Researcher: The target is an alpha/beta hydrolase from Micrococcales, possibly a single domain of it, with this sequence: MDETQTMLAALNASFPDIAGMDPLAARAAVDARIPPAQNLDDVAAAEDALVPSEHGGIPVRIYRPHAPSPSAPATVYAHGGGFLHGSIAGHDRFCRLWAAGTGSSVVSVEYRLAPEHLAPAPVADVVAVAHWLADRGEAARGLVLAGDSAGANLAAAAALTLRDRGSDLIAGQVLIYPMLDPRMQSESYRLRAEGYFVTARALRFYWETYLGGPAAEAAPDWRFMPQTAEDLSSLPPSITVTAGLDPLGDEGRDYAALLRGAGNTALHRHYPDQFHGFLTMPGYGPGASARSILWADFTRLFAGQNTVTKEHTP

The starting design is a 70-residue minibinder: DDDDKDEIEEIAREMIEEVQESMRERDDDDDEDDIEEIRDKLEMAMYIFYFVNGDDELEDELQDLEDKFE

The two are predicted to dock like this:
């Protein structure tokens, strides 16, 4: 039995038809399908905290590796879930794998979700967590902003926000099959619209929930379409992961190329036979192989980033 | 779509049986790679079962297998 065929069959048969649902019912239905993490011992500690914000507190979970890398930046992680669903709990397993594989302390962010909070509200949450970590002395090696799918969108927008503020806090960005363009015009949207887990129909529903309006009419705004920023220069080094069986494949590739064309270090890892979400699937061999490559890339690109972001007293 | 779910649940049950057979065939000479392969099979089976079906009885069986393996 081909692992990819088996996993896709399960996902295609059972993922709810969220586009026909009330958004909160859709959230509940998807979140109910995420098993609890079984890899609790992968990290030395996992601690919940509340980051102050003008909108109340932002819950985070801080994962400490057993074998911390002294040169590794800490990671601020934004989970996937179409801006609508997902949680710290839903990515608990993956954040533990990340901390163990990279030696990075990982801070998973419970950012505000749509439809209660529209674009670009959660970008501010990611930025607030980054500042909070810096204030605590947790950013001595800088920070990596990372996420998958919708979370990768937030990481990219937060990197632009911090660059525009003149911050040198960010050592890198990791953009895992990023969700970038609500207009859905790429060839991969047309060729991969159905049959590979995440569909164009589901992605339209996610975008319209986040934007509070028709996705096809979205005006350029880098806070949710980071590729539309007038200036993509002077951004931290990036790793972008894309999958070939994914409506989002072309836009992730194109963003990596835009970053590189603007003079940034931009590594792109493409997996032509993989589907959206493959990196996080439990027990899935191709996902494990890709994660091993990602951990090595993380170390190679960001371990040499020992710039003192707070060279003078903060 | 219910027919598709029934088929995938059956695949998950077959994967669980493969893990159970592997556990019964385990001997003292098995190395760390063999044990990790069994753990990976279990993890994938648990995920697929959990994703397509919330059958509490089978969920309990998968948890019992995982507990024995850890």
């Amino acid at each position: 039995m081909d692992e990819t065929q088996t996993m896709l069959a399960a996902l295609n048969a059972s993922f709810p038809d969220i586009a026909g649902m009330d958004p909160l019912a859709a959230r509940a239905a998807v979140d109910a399908r995420i098993p609890p993490a079984q890899n609790l011992d992968d990290v030395a500690a996992a601690e919940d905290a509340l980051v102050p914000s003008e909108h109340g507190g932002i819950p985070v979970r801080i994962y400490r590796p057993h074998a911390p890398s002294p040169s590794a930046p800490a990671t601020v992680y934004a989970h996937g879930g179409g801006f609508l669903h997902g949680s710290i709990a839903g990515h608990d397993r993956f954040c533990r794998l990340w901390a163990a594989g990279t030696g990075s302390s990982v801070v998973s962010v419970e950012y505000r979700l749509a439809p209660e909070h529209l674009a670009p509200a959660p970008v501010a949450d990611v930025v607030a967590v980054a500042h909070w970590l810096a204030d605590r002395g947790e950013a001595a090696r800088g920070l990596v902003l990372a996420g998958d799918s919708a979370g990768a969108n937030l990481a990219a927008a937060a990197a632009l926000t911090l660059r525009d503020r003149g911050s040198d806090l960010i050592a890198g960005q990791v953009l895992i099959y990023p969700m970038l363009d609500p207009r859905m015009q790429s060839e991969s949207y047309r060729l991969r619209a159905e049959g590979y887990f995440v569909t164009a129909r589901a992605l339209r529903f996610y975008w319209e929930t986040y934007l509070g309006g028709p996705a096809a009419e979205a005006a350029p705004d880098w806070r949710f379409m980071p590729q539309t920023a007038e200036d993509l220069s002077s951004l931290p080094p990036s790793i972008t992961v894309t999958a070939g069986l994914d409506p989002l494949g072309d836009e992730g590739r194109d963003y990596a190329a835009l970053l590189r064309g603007a003079g940034n270090t931009a590594l792109h890892r493409h997996y032509p036979d993989q589907f959206h979400g493959f990196l996080t699937m439990p027990g899935y061999g191709p996902g494990a192989s890709a994660r091993s490559i990602l951990w090595a890339d993380f170390t190679r690109l960001f371990a040499g980033q020992n710039t003192v972001t707070k060279e003078h007293t903060p | 779509d219910d027919d598709d779910k029934d088929e995938i649940e059956e695949i998950a049950r077959e994967m669980i049986e493969e893990v159970q057979e592997s556990m019964r065939e385990r001997d003292d000479d098995d190395d760390e790679d063999d044990i990790e392969e069994i753990r990976d099979k279990l993890e994938m089976a648990m995920y697929i079962f959990y994703f397509v079906n919330g059958d509490d009885e089978l969920e309990d069986e998968l948890q019992d297998l995982e507990d024995k393996f850890e």

Where does it sit?

Modeller: On a site formed by the target's N-terminal helix, the stretch from Ala32 to Pro36 and the loop from Met281 to Tyr284, with Arg93 alongside. The binder meets it with helices 1 and 2. All structures and binding effects here are computed, and only experiments could confirm them.

Researcher: What does the first step, D1Y/E43V/Y47I, do to binding?

Modeller: Predicted binding becomes far weaker, so the starting design remains the incumbent, our best so far. There, binder Glu43 forms a salt bridge with target Arg93, and binder Tyr47 lies against target Met7, Pro35, Met281 and Pro282. Binder Asp1 hardly participates. The variant cannot be placed reliably; losing both a charge pair and a broad ring may explain that.

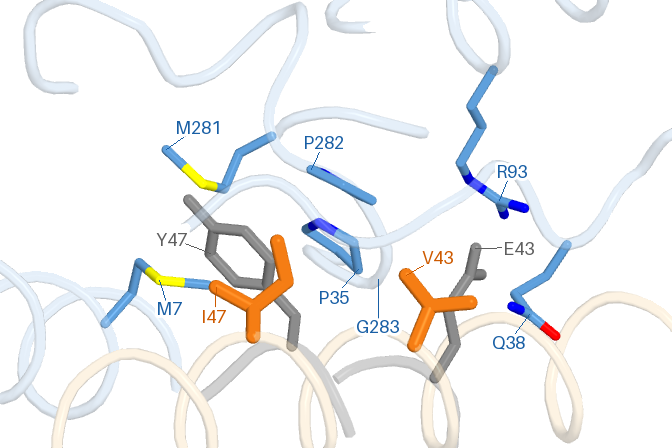
E43V and Y47I, with old side chains gray, new ones orange, and target residues including Met7, Pro35 and Arg93 blue. Here and below, any dashes link polar atoms that lie close in one sampled model; some don't hold up in repeat predictions, and the text doesn't count them.

Researcher: Characterise the effect of K5R/I8V/Y50F.

Modeller: Neutral: predicted binding is about the same, and the incumbent stays. In binder helix 1, Lys5 sits near the like-charged target Arg33, whereas its arginine replacement grazes target Ala13. The smaller Val8 shifts from target Ala9 and Ala10 to Ala10 and Ala13. In helix 2, Phe50 keeps the tyrosine's contacts with target Arg33, Ile34 and Pro35 and adds Pro36, suggesting the hydroxyl is dispensable.

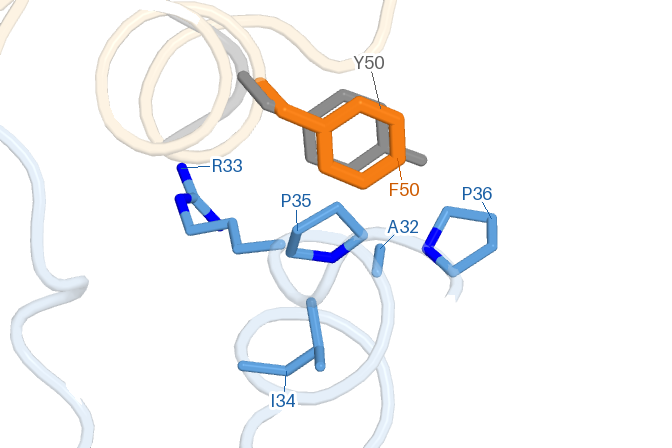
Y50F beside target residues Ala32 to Pro36.

Researcher: Is Y47F/Y50F/V52N a stronger or weaker binder than the incumbent?

Modeller: Stronger in the prediction, and it becomes the incumbent. Binder Phe47 keeps the tyrosine's partners and adds target Leu11, while Phe50 again reaches target Pro36. Binder Asn52 hydrogen-bonds to target Ser14, which valine only brushes, though binder Glu43 loses contact with target Gly283. Removing hydroxyls plausibly suits this largely nonpolar surface, but no substitution can be credited alone.

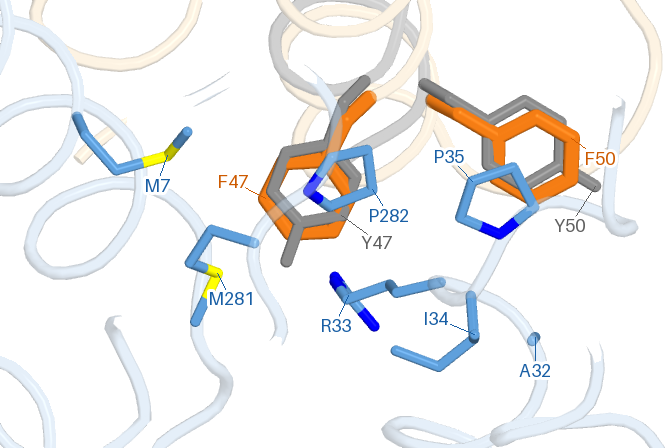
Y47F and Y50F with target Met7, Arg33, Pro35, Met281 and Pro282.

Researcher: Is A12L/E43Q worth pursuing?

Modeller: Yes, it is predicted to bind better, and both substitutions carry forward. The contacts do not explain why. Binder Gln43 gives up the salt bridge to target Arg93, and Leu12 has no lasting target contact, although binder Asp4 now rests against target Ala13. Leucine might help seat helix 1 within the binder, but that is conjecture.

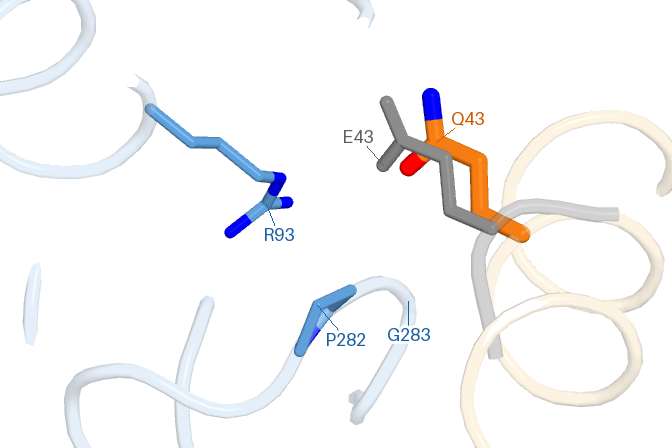
E43Q near target Arg93, Pro282 and Gly283.

Researcher: What consequence does Q43E/N53Q have?

Modeller: Essentially none for computed binding, so neither is kept. Binder Glu43 regains its bridge to target Arg93 and lies against Pro282 and Gly283. In the binder loop after helix 2, the longer Gln53 hydrogen-bonds to target Arg33, which asparagine scarcely reaches. Such polar contacts may only repay the cost of shedding water.

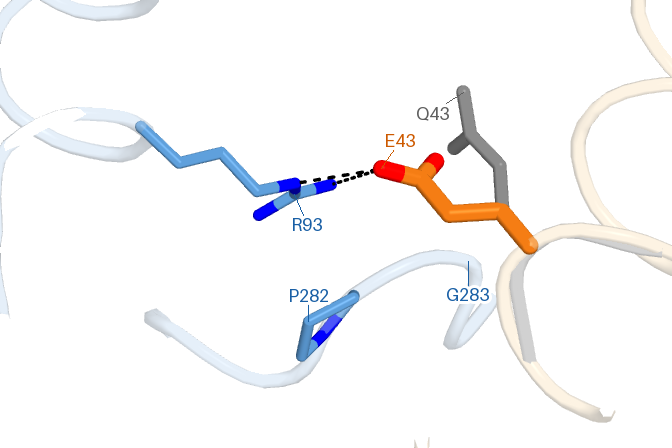
Q43E with target Arg93, Pro282 and Gly283.

Researcher: How would you characterise M44T/F51V?

Modeller: Very unfavourable: predicted binding suffers greatly, and the incumbent stands. Binder Met44 spans target Glu3, Thr6, Met7, Gly283 and Tyr284, while binder Phe51 nestles among target Leu11, Ser14, Phe15 and Arg33. No dependable arrangement emerges for the variant. Short, beta-branched residues probably cannot fill those spaces, and they also favour helices less.

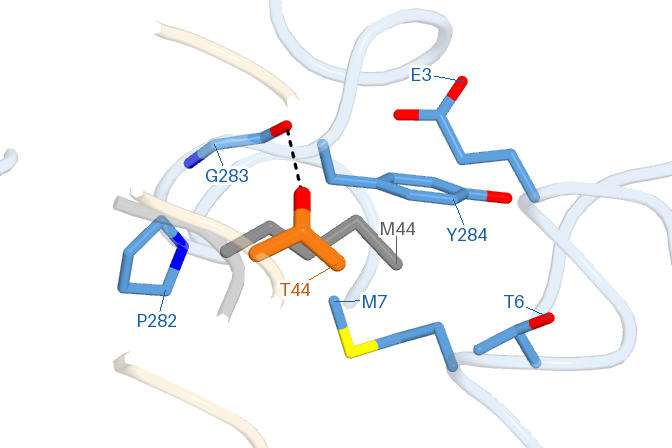
M44T among target Glu3, Thr6, Met7, Gly283 and Tyr284.

Researcher: Is D40N/F50Q stronger or weaker than the incumbent?

Modeller: Weaker, as modelled, so it is dropped. Binder residue 40, in helix 2, touches target Gly283 either way. Binder Phe50 covers target Arg33 through Pro36, but glutamine retains only Pro35. Losing the flat ring against that stretch seems the likelier cause, though the charge removed at 40 could matter too.

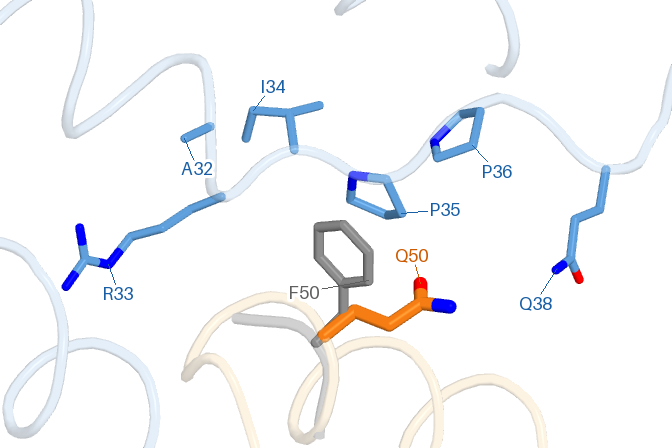
F50Q beside target Arg33, Ile34, Pro35 and Pro36.

Researcher: Is F51N/N52P/E66Q worth taking further?

Modeller: No, it is expected to bind far worse, and the incumbent is unchanged. The substitutions remove the binder ring facing target Leu11 and Phe15, and the side chain bonding to target Ser14. Binder Glu66, in helix 3, only skims target Gln38. The variant's placement is uncertain, but asparagine probably suits the nonpolar patch poorly, and proline may distort the end of helix 2.

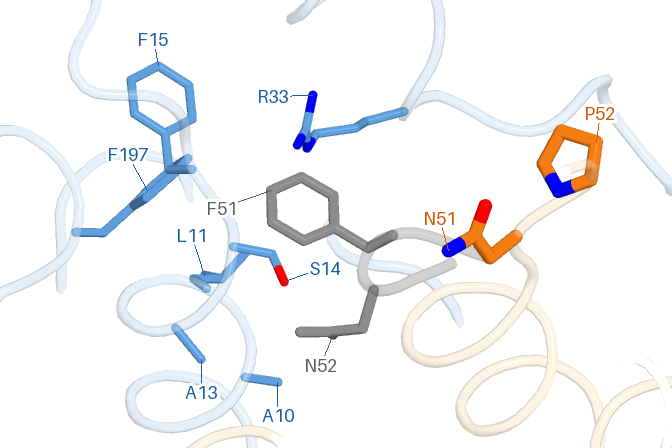
F51N and N52P, laid onto the earlier design's pose, near target Leu11, Ser14, Phe15 and Arg33.

Researcher: What happens to binding with M44I/F47M/F51L?

Modeller: It becomes far weaker in the prediction, so the incumbent holds. Binder Met44, Phe47 and Phe51 line one face of helix 2, covering target residues including Met7, Leu11, Phe15 and Pro282. The replacements are all hydrophobic, yet yield no trustworthy complex. That suggests shape and reach matter as well as hydrophobicity, without showing which position matters most.

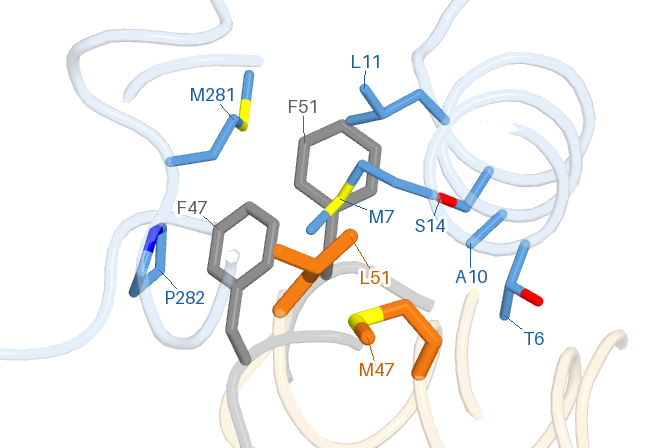
F51L and F47M with target Met7, Leu11, Ser14, Met281 and Pro282.

Researcher: Describe the effect of Q43E/N52A/N53Q.

Modeller: Favourable: predicted binding improves, giving a new incumbent. Binder Glu43 bridges to target Arg93, and Gln53 both bonds to and leans against target Arg33. Binder Ala52 forfeits the hydrogen bond to target Ser14. In helix 1, Ile11 gains target Ala9 and Ala10 and Met15 gains target Thr6, while binder Phe47 loses target Leu11. Since Q43E/N53Q alone is neutral, N52A makes the difference in this background. Perhaps small, helix-favouring alanine lets the binder settle more closely.

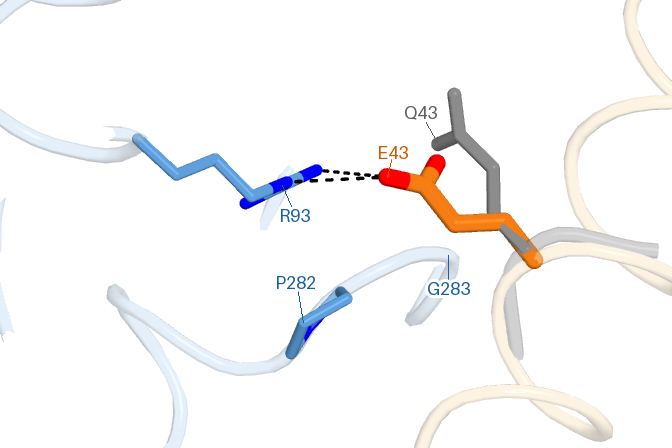
Q43E alongside target Arg93, Pro282 and Gly283.

Researcher: Does D3E/D4N/D30G bind more strongly or more weakly?

Modeller: Neither; it is predicted to be on par with the incumbent, which stays. Binder Asn4 keeps the aspartate's contact with target Ala13 and adds a hydrogen bond to its backbone, and binder Phe47 recovers target Leu11. Binder positions 3 and 30 have no persistent target partner before or after. A bond at the interface's edge may be worth little.

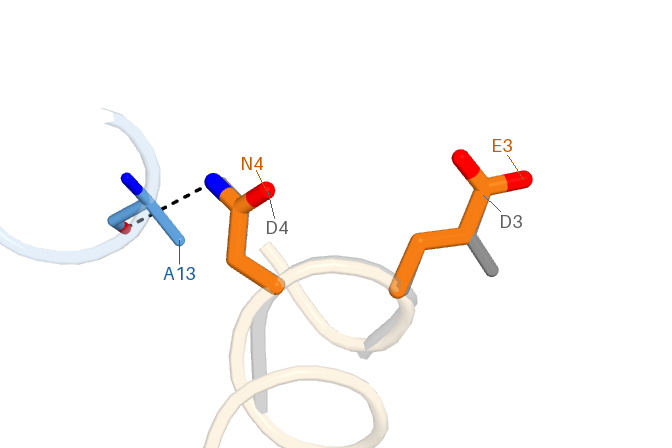
D4N and D3E with target Ala13.

Researcher: Is D2E/D4N/D40S worth pursuing?

Modeller: Not for binding, which is modelled as about unchanged, so it is set aside. Binder Asn4 again bonds to the backbone of target Ala13, and position 2 remains without a steady partner. Binder Ser40 only grazes target Gly283, where aspartate makes fuller contact. These positions appear to tolerate modest polar changes.

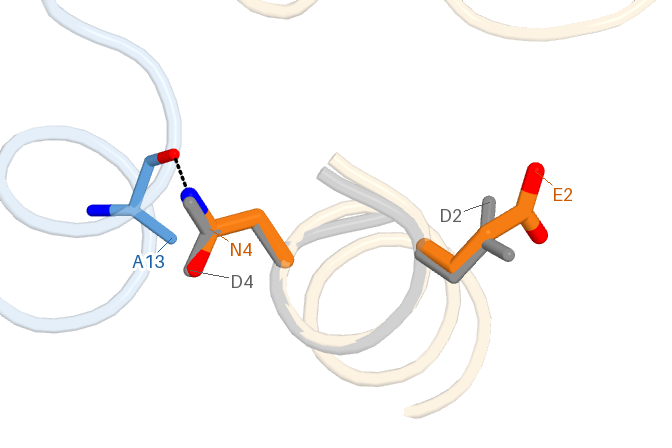
D4N and D2E with target Ala13.

Researcher: What consequence does E14K/E36A have?

Modeller: None of note for predicted binding, and the incumbent remains. Binder residue 14, in helix 1, just brushes target Met1 with either charge, and residue 36, in helix 2, has no stable target contact in either form. Both probably lie too far out for their charges to matter much.

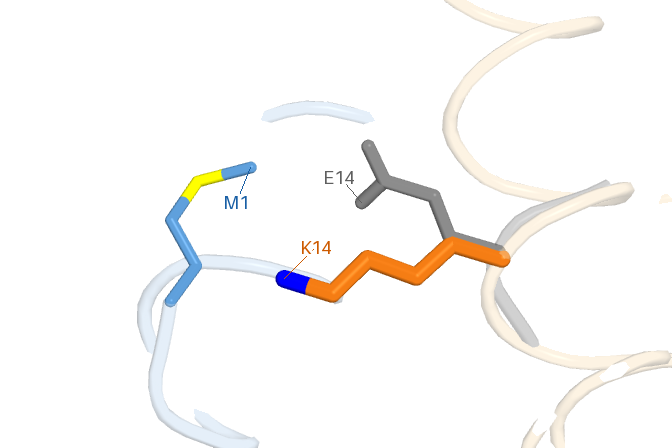
E14K near target Met1.

Researcher: Characterise the effect of E43D/F51E.

Modeller: Strongly unfavourable: predicted binding suffers badly, and neither substitution is kept. The shorter binder Asp43 loses target Arg93 and Gly283, retaining Pro282. Binder Glu51 keeps the backbone hydrogen bond to target Arg33 and still meets Leu11 and Phe15, but no longer fits against Ser14, Arg33, Ile34 or Phe197. Helix 1 also loses contacts with target Thr6 and Ala10. A charge against nonpolar residues is probably costly, and the broken salt bridge may add to that.

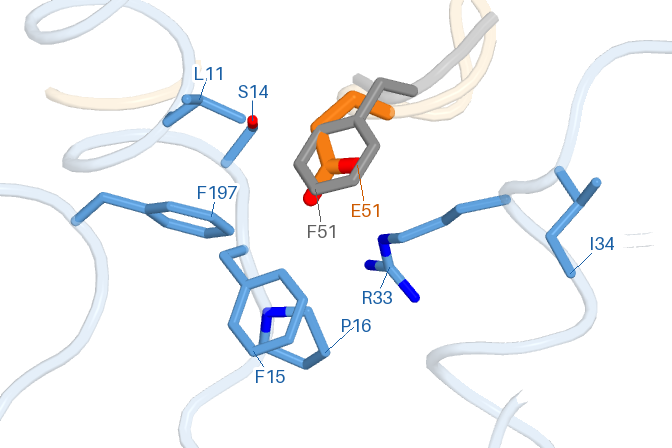
F51E among target Leu11, Phe15, Arg33, Ile34 and Phe197.

Researcher: Which design is best overall?

Modeller: The one from the Q43E/N52A/N53Q step. It differs from the start by A12L/Y47F/Y50F/V52A/N53Q and is predicted to bind far better, with a confidently modelled interface: DDDDKDEIEEILREMIEEVQESMRERDDDDDEDDIEEIRDKLEMAMFIFFFAQGDDELEDELQDLEDKFE

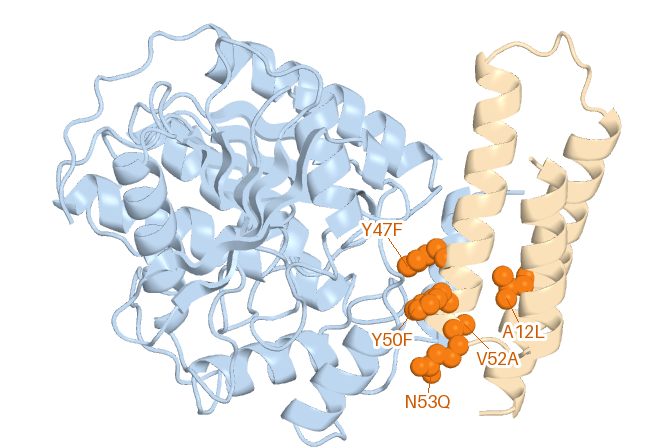
The final complex, with the target pale blue, the binder pale orange and side chains that differ from the start as orange spheres.

Researcher: What does this target want from a binder?

Modeller: The predictions favour a nonpolar helix face with long or aromatic side chains. Binder Met44 reaches between target Met7 and Tyr284, Phe47 sits by target Pro35 and Pro282, Phe50 lies along target Arg33 to Pro36, and Phe51 meets target Leu11 and Phe15. Binder Ile8, Ile11, Met15 and Ile48 add cover over the target's N-terminal helix.

Around that core, they favour alanine over asparagine at binder position 52, at least alongside Glu43 and Gln53. Those two pair with target Arg93 and Arg33, though they bring no clear predicted gain by themselves. Peripheral charge changes offer little. The predictions argue against shrinking or reshaping the residues at 44, 47 and 51, against polar or charged replacements at 50 and 51, and possibly against proline at 52, although each warning comes from substitutions made in combination.